# Shaping a minibinder for H0018 of bacteriophage VT1-Sakai

How does a helical protein grip a surface of strands and loops that offers no charged side chain to pair with? That is the problem at this site on H0018, a protein of bacteriophage VT1-Sakai. Every structure and binding effect here is a computed estimate, and none has been measured.

The target, possibly a single domain of the protein: MPTINQVQLVAPIAMTGSDAQYYVAPALTAAKIGRAVFTNTDTSAHTLTMNITTNGTSAAANRLISARTLAPGESYVSPELAGQVIPAGSDLRGLSATSVTIAVSGITIV

The starting 85-residue binder: SLYEFIENVDLYSEDEIRKFIDQSLNFLESRKGELKSAQGEYYRFLFELHREAFEKIVERGDLSEETIRRAREYLERVDEVLAQQ

Here is the predicted structure of the unmutated complex.
């Protein structure tokens, strides 16, 4: 049985076009983001907003990326999210177009 | 850690137990779909470990009836989730 893994905290998936939860850390177990990559697959620019919340609500107080423009075809490796801790019971939330793919790798320790 | 929690369940206050219940239900409902993913065995392990913690919670004699009811709700829910794979 595994006890410690490097994991895909968010396996690559298209974002939803509205604010959505992409990951929640288990009780008593924080997650640490290694890399977060956002790829705009569209021919138009789109914006990216990302939050780490303790209450499930995205707000300015918990925002790490605020409406950052992703150019057409851009793959963005987020310096804002790299190394951040998602505290136990907290979540990673994001807002971007359905043409933007999110992928997040990191670790958890149980 | 969750292992430490399981071994020391009796040392936590009722407020800490209630928070653990809330966070565990949120985790279960948010991540149950991962049982079908390439990481499904890892998530099954996590849900089963939470189940073990909840078995110990429901046996504490000093928790309110509502806290015990909510802990039993988790056990019913996690069993449903694990059985649907």
């Amino acid at each position: 049985m595994p006890t410690i893994n490097q994991v895909q905290l968010v396996a690559p998936i298209a974002m939803t076009g509205s604010d959505a939860q992409y990951y929640v850390a288990p009780a008593l177990t924080a997650a640490k983001i290694g890399r977060a990559v956002f790829t705009n697959t569209d021919t138009s620019a789109h914006t990216l907003t990302m939050n780490i919340t303790t209450n499930g609500t995205s707000a300015a107080a918990n925002r790490l990326i605020s409406a950052r423009t992703l150019a057409p075809g851009e793959s963005y490796v987020s310096p804002e999210l790299a190394g951040q801790v998602i505290p136990a019971g907290s979540d990673l939330r994001g807002l971007s177009a359905t043409s933007v793919t999110i992928a997040v790798s990191g670790i958890t320790i149980v | 850690s969750l292992y430490e929690f399981i071994e020391n369940v009796d040392l936590y206050s009722e407020d800490e137990i209630r928070k653990f219940i809330d966070q565990s239900l949120n985790f279960l409902e948010s991540r149950k779909g991962e049982l079908k993913s390439a990481q499904g065995e890892y998530y099954r392990f996590l849900f089963e470990l939470h189940r073990e913690a909840f078995e110990k919670i429901v046996e504490r004699g000093d928790l309110s009836e509502e806290t015990i009811r909510r802990a039993r709700e988790y056990l019913e829910r996690v069993d449903e989730v694990l059985a649907q794979q």

Each design is compared with the parent sequence, the best so far. Mutations are always in the binder. The starting sequence has no reliably modelled position on the target, so its contacts are unknown.

## S1Y

Q: How does S1Y, at the binder's first residue, compare with the parent sequence in predicted affinity?

A: It falls short. The aromatic ring brings no dependable pose.

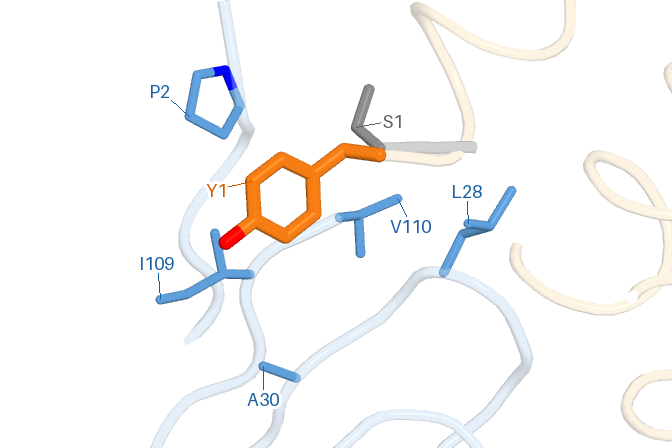
S1Y near target Pro2, Leu28 and Val110, with the old side chain gray, the new one orange and target residues blue. In every panel, a dashed line is a polar contact in that particular model; the text counts only contacts that most of the models share.

## S30N

Q: With S30N in helix 2, is modelled binding tightened or loosened?

A: Loosened, apparently. The binder's placement remains uncertain, so contacts cannot say why.

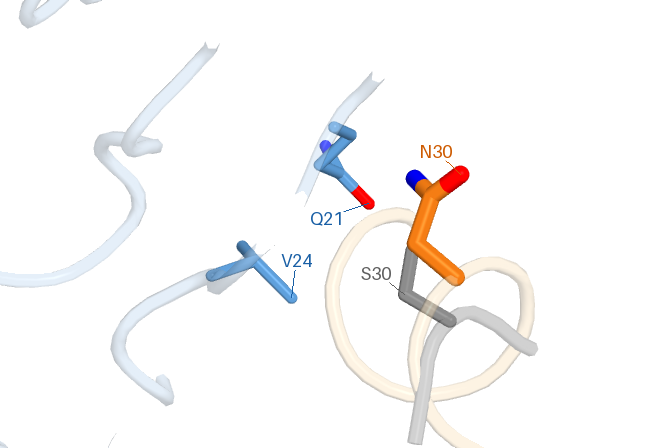
S30N beside target Gln21 and Val24.

## R31S

Q: Is R31S, also in helix 2, predicted to strengthen or weaken binding?

A: To weaken it. A long, positive side chain is lost, and the binder still does not settle.

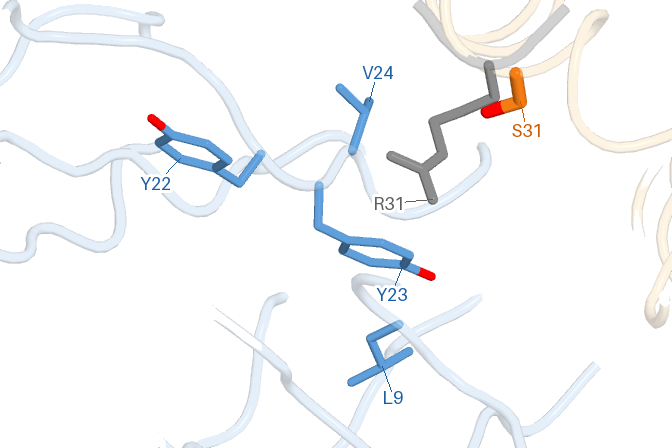
R31S near target Tyr22, Tyr23 and Val24.

## H50K

Q: Is H50K, in helix 3, a predicted improvement?

A: No, a step backward. Trading the ring for a flexible amine yields no trustworthy complex.

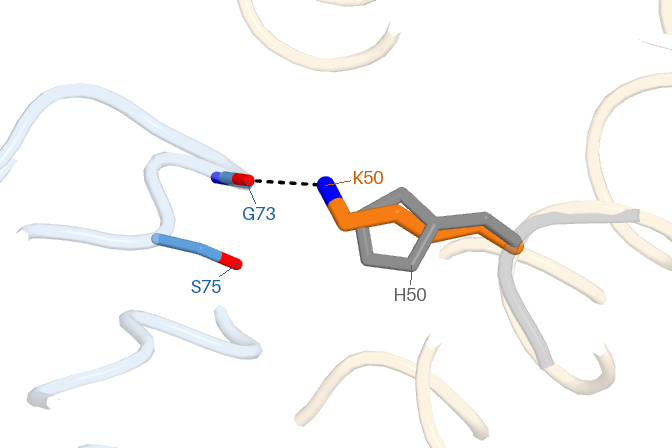
H50K near target Gly73 and Ser75, with the old binder laid onto the new pose.

## Q23L

Q: How does Q23L, in helix 2, stack up on computed binding?

A: It trails the parent sequence, again with no pose firm enough to interpret.

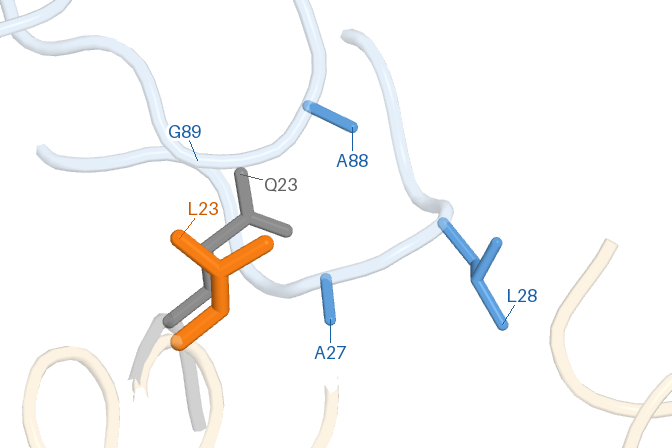
Q23L near target Ala27, Leu28 and Gly89.

## L46F

Q: Suppose helix 3 receives L46F. What happens to predicted binding?

A: It increases greatly, and a well-defined complex appears. Phe46 rests against target Pro26, Thr29 and Val110. Its broad, rigid ring probably spans these small residues better than leucine can. This becomes the parent sequence.

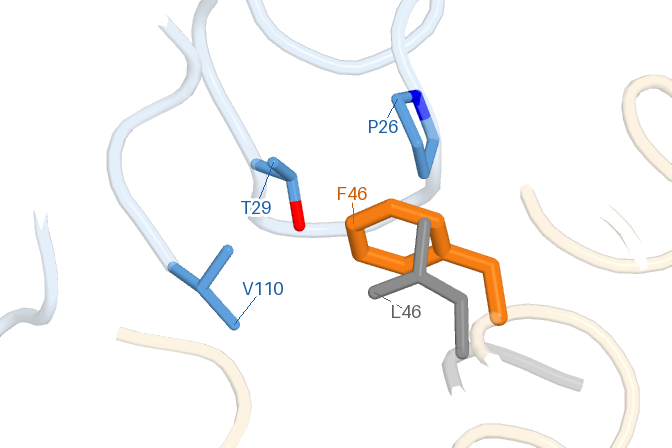
L46F with target Pro26, Thr29 and Val110.

## Q23L with Phe46 present

Q: Binder Gln23 now lies against target Ala27 and Gly89 and hydrogen-bonds to the Leu28 backbone. How does Q23L compare in predicted affinity?

A: It falls short. Leucine cannot make that bond and keeps only Ala27. Binder Leu2 and His50 also lose packing, although Gln39 gains a bond to the target's Leu9 backbone. The glutamine amide seems to help seat the binder.

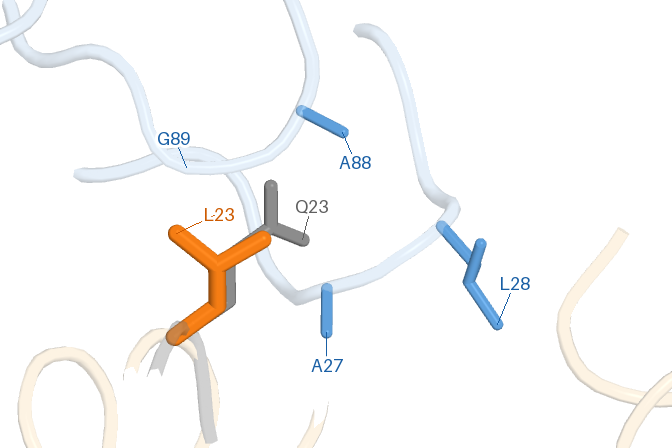
Q23L with target Ala27, Leu28, Ala88 and Gly89.

## Y3F and F46L

Q: Binder Tyr3, in helix 1, contacts target Val110, while Phe46 covers Pro26, Thr29 and Val110. Do Y3F and F46L together tighten or loosen modelled binding?

A: They loosen it sharply, and the defined pose disappears. That fits the earlier effect of Phe46, though the share due to Y3F is unknown.

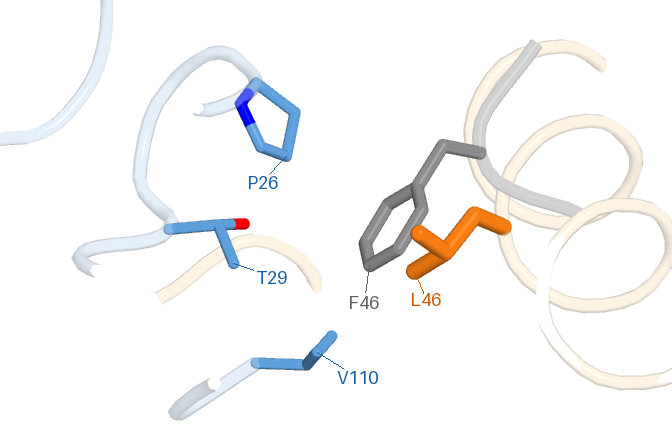
F46L with target Pro26, Thr29 and Val110.

## S24A

Q: Binder Ser24, in helix 2, only grazes target Ala27. Is S24A predicted to strengthen or weaken binding?

A: To strengthen it, and the mutation is kept. Ala24 makes the same faint contact, so the gain may come from alanine's greater preference for a helix.

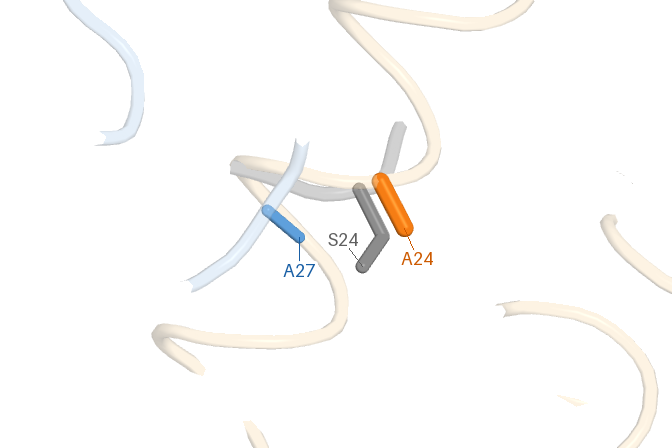
S24A beside target Ala27.

## Y3I

Q: Binder Tyr3 now leans on target Thr3 and Val110. Is Y3I a predicted improvement?

A: No, it is on par, and tyrosine stays. Ile3 keeps Val110 but loses Thr3, while binder Leu2 gains a backbone hydrogen bond with target Leu28. A nonpolar side chain without a ring seems sufficient here.

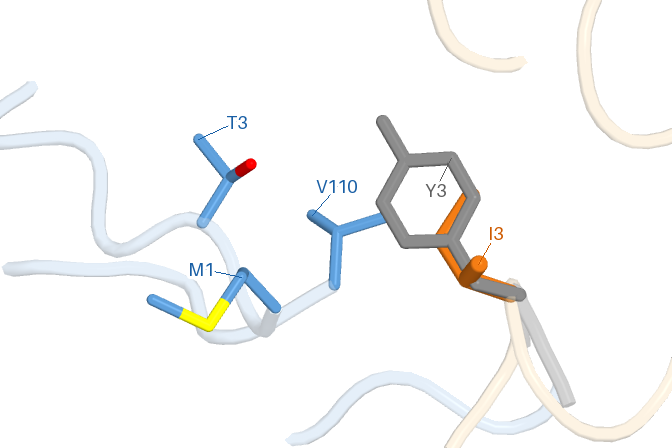
Y3I with target Met1, Thr3 and Val110.

## Q23R

Q: Binder Gln23 touches target Ala27 and Gly89 and bonds to the Leu28 backbone. How does Q23R stack up on computed binding?

A: Far behind. Arg23 keeps Ala27 but bonds to the Ala88 backbone instead, and binder Leu2 gains its backbone bond with Leu28. Neither compensates, which suggests that glutamine's particular length and bonding geometry matter.

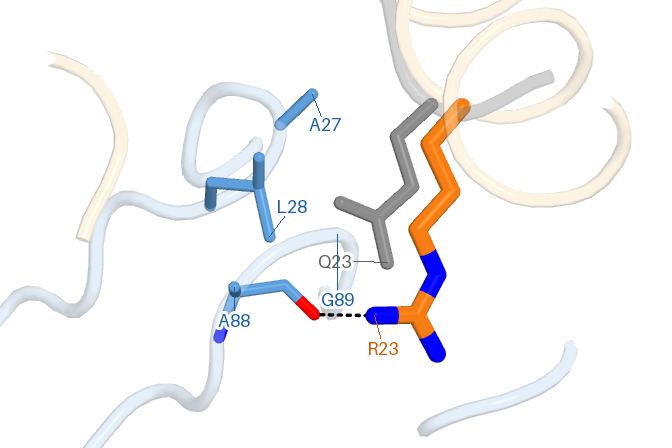
Q23R with target Ala27, Leu28, Ala88 and Gly89.

## Q23A and H50Q

Q: Alongside Gln23 and its Leu28 bond, binder His50 sits on target Pro26 and Ala27 and bonds to the Ala27 backbone. What do Q23A and H50Q do to predicted binding?

A: It drops steeply. Ala23 touches only Ala27, and Gln50 merely brushes Pro26 and Ala27. Binder Leu2 trades its Val110 contact for the backbone bond with Leu28. Losing both side-chain bonds to this loop is the likely cost, but the mutations cannot be judged separately.

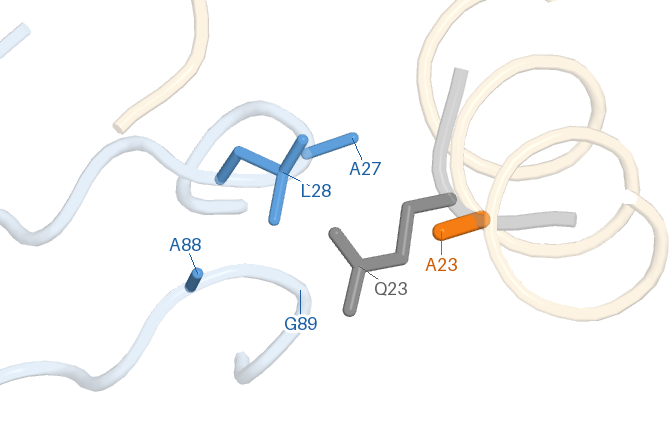
Q23A with target Ala27, Leu28, Ala88 and Gly89.

## F27M

Q: Binder Phe27, in helix 2, lies across target Val24, Ala25 and Pro26. How does F27M compare in predicted affinity?

A: It falls far short, and no reliable pose survives. Methionine is nonpolar but flexible, and probably cannot replace a flat ring on this stretch.

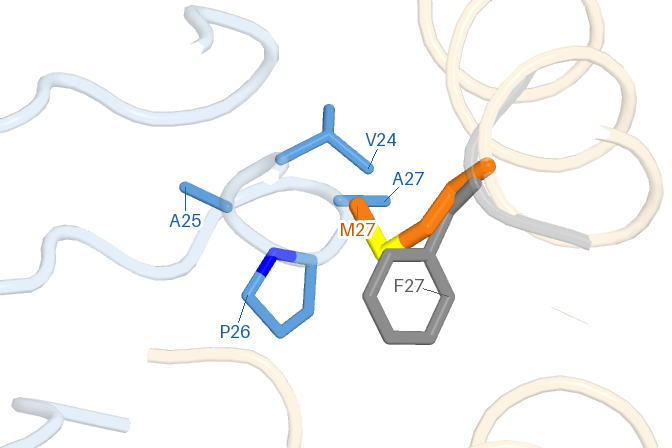
F27M with target Val24 through Ala27, the variant laid onto the earlier design's pose.

## F27L

Q: With F27L at that same contact, is modelled binding tightened or loosened?

A: Greatly loosened, and the placement is again uncertain. With two aliphatic replacements faring poorly, the ring's shape appears to matter beyond hydrophobicity.

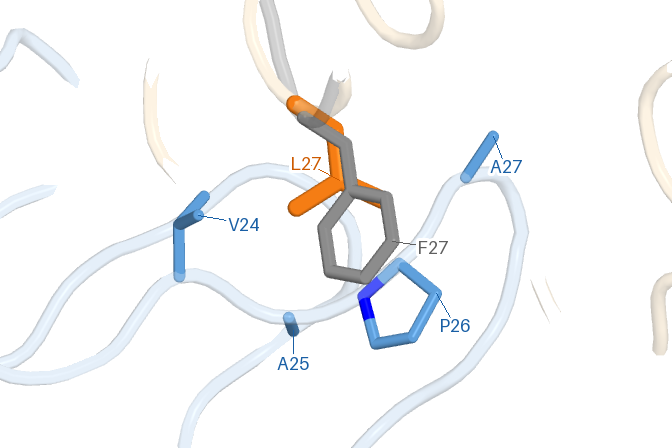
F27L with target Val24 through Ala27, the variant laid onto the earlier design's pose.

## Q39V

Q: From a binder loop, Gln39 touches target Gln8 and Ala11 and hydrogen-bonds to the backbone of both. Is Q39V predicted to strengthen or weaken binding?

A: To weaken it. Val39 hardly reaches either residue, and its short, nonpolar side chain presumably leaves those backbone groups without a partner.

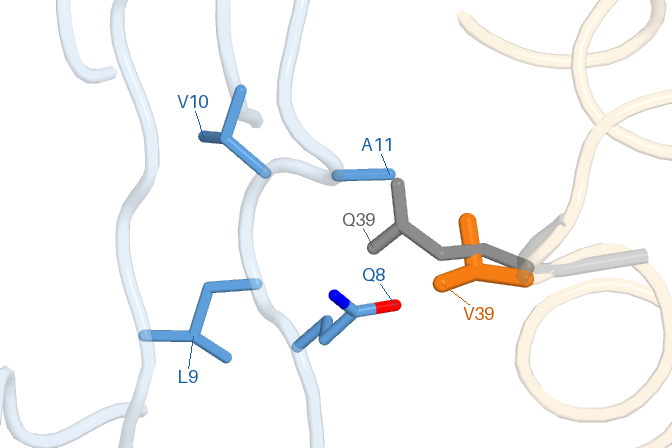
Q39V with target Gln8 through Ala11.

## R31Q

Q: Binder Arg31 bonds to the backbone of target Tyr22 and rests on Val24. Is R31Q a predicted improvement?

A: No, a long step backward. Gln31 keeps Val24 but bonds to target Gln21 instead of Tyr22. Arginine's reach to the strand backbone may be what counts, which would also fit the result with serine.

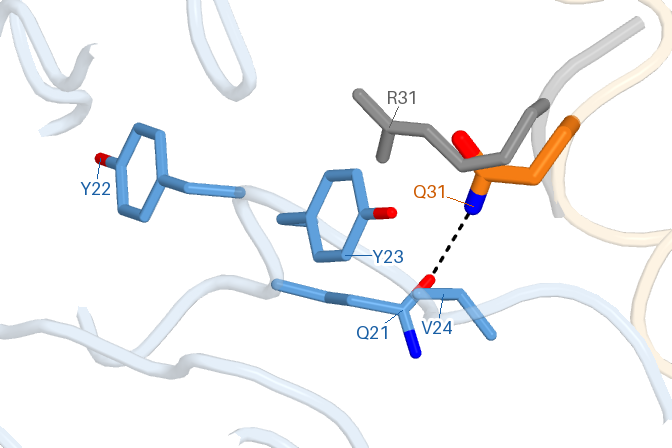
R31Q with target Gln21 through Val24.

## A53G

Q: Binder Ala53, in helix 3, makes no lasting contact with the target. How does A53G stack up on computed binding?

A: Far ahead, making it the new parent sequence. Gly53 has no steady contact either. Binder Gln39 loses packing on target Gln8, and Leu2 gains the backbone bond with Leu28, but that bond also appears in designs that do not improve. The contacts leave this gain unexplained, though removing a methyl group might let the helices settle differently.

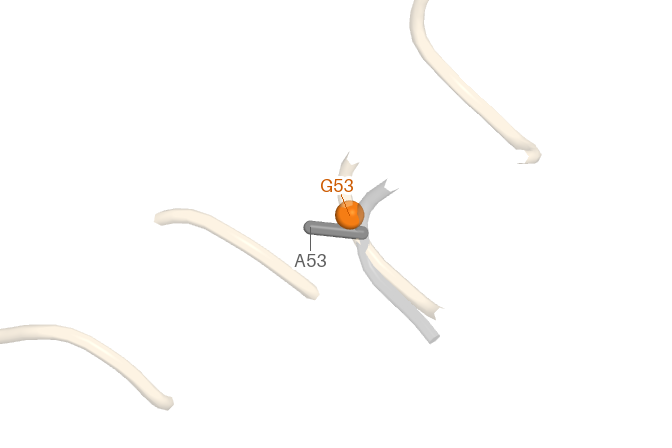
A53G, with no target residue close enough to draw.

## F20W

Q: Binder Phe20, in helix 2, presses on target Ala27 and Leu28. What does F20W do to predicted binding?

A: It decreases markedly. Trp20 keeps only Leu28, and binder Gln23 loses its bond to that residue's backbone. The larger ring probably disturbs the fit around the loop.

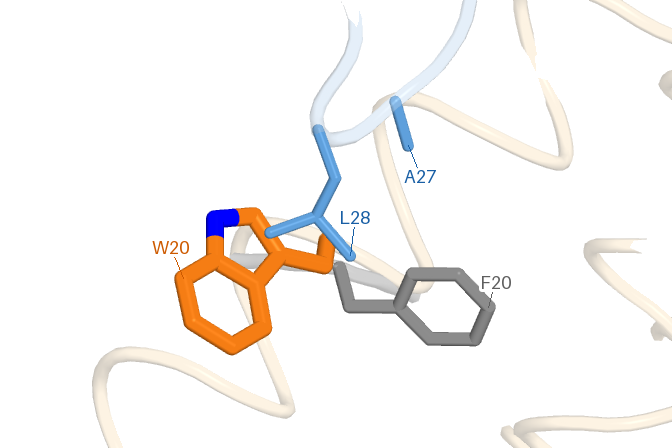
F20W with target Ala27 and Leu28.

## Y42E and Q85N

Q: Binder Tyr42, in helix 3, hydrogen-bonds to target Tyr23 and lies against it and Thr108, while terminal Gln85 has no stable contact. How does the design with Y42E and Q85N compare in predicted affinity?

A: It outperforms the parent sequence, and both mutations are kept. Glu42 only skims target Gln8, and Asn85 still has no steady partner. The contacts do not explain the gain, and neither mutation can be credited alone.

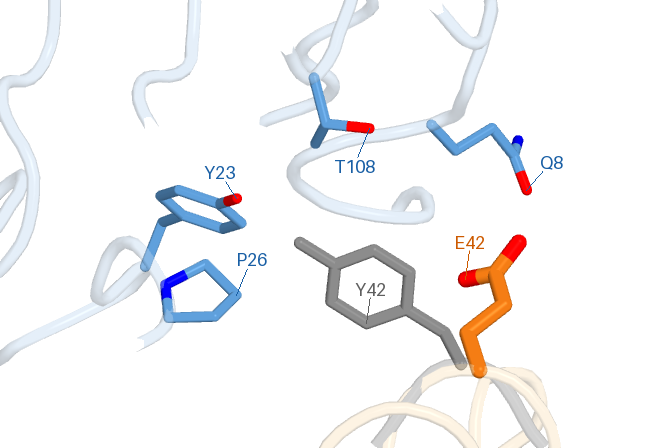
Y42E with target Gln8, Tyr23, Pro26 and Thr108.

## The resulting design

The best design carries S24A, Y42E, L46F, A53G and Q85N. It has a confidently modelled interface and is predicted to bind far better than the starting sequence.

Its sequence: SLYEFIENVDLYSEDEIRKFIDQALNFLESRKGELKSAQGEEYRFFFELHREGFEKIVERGDLSEETIRRAREYLERVDEVLAQN

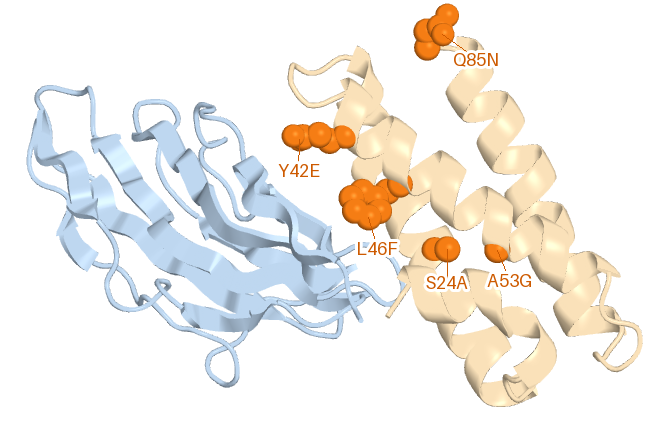
The whole complex, with the target pale blue, the binder pale orange and side chains that differ from the start as orange spheres.

## What this target wants

The predictions favor phenylalanine rings laid over the target's small nonpolar residues: binder Phe46 on Pro26, Thr29 and Val110, Phe27 on Val24 through Pro26, and Phe20 on Ala27 and Leu28. Binder Leu2, Tyr3 and Phe5 extend the nonpolar contact around Leu28 and Val110, and isoleucine serves about as well at position 3.

They also favor polar side chains that reach the target's backbone: binder Gln23 to Leu28, Arg31 to Tyr22, Gln39 to Gln8 and Ala11, and probably His50 to Ala27. Ala24, Gly53 and the Glu42 and Asn85 pair are favored despite making little or no contact.

The predictions argue against aliphatic replacements at binder positions 27 and 46, tryptophan at 20, and mutations that remove or redirect those side-chain bonds to the target's backbone.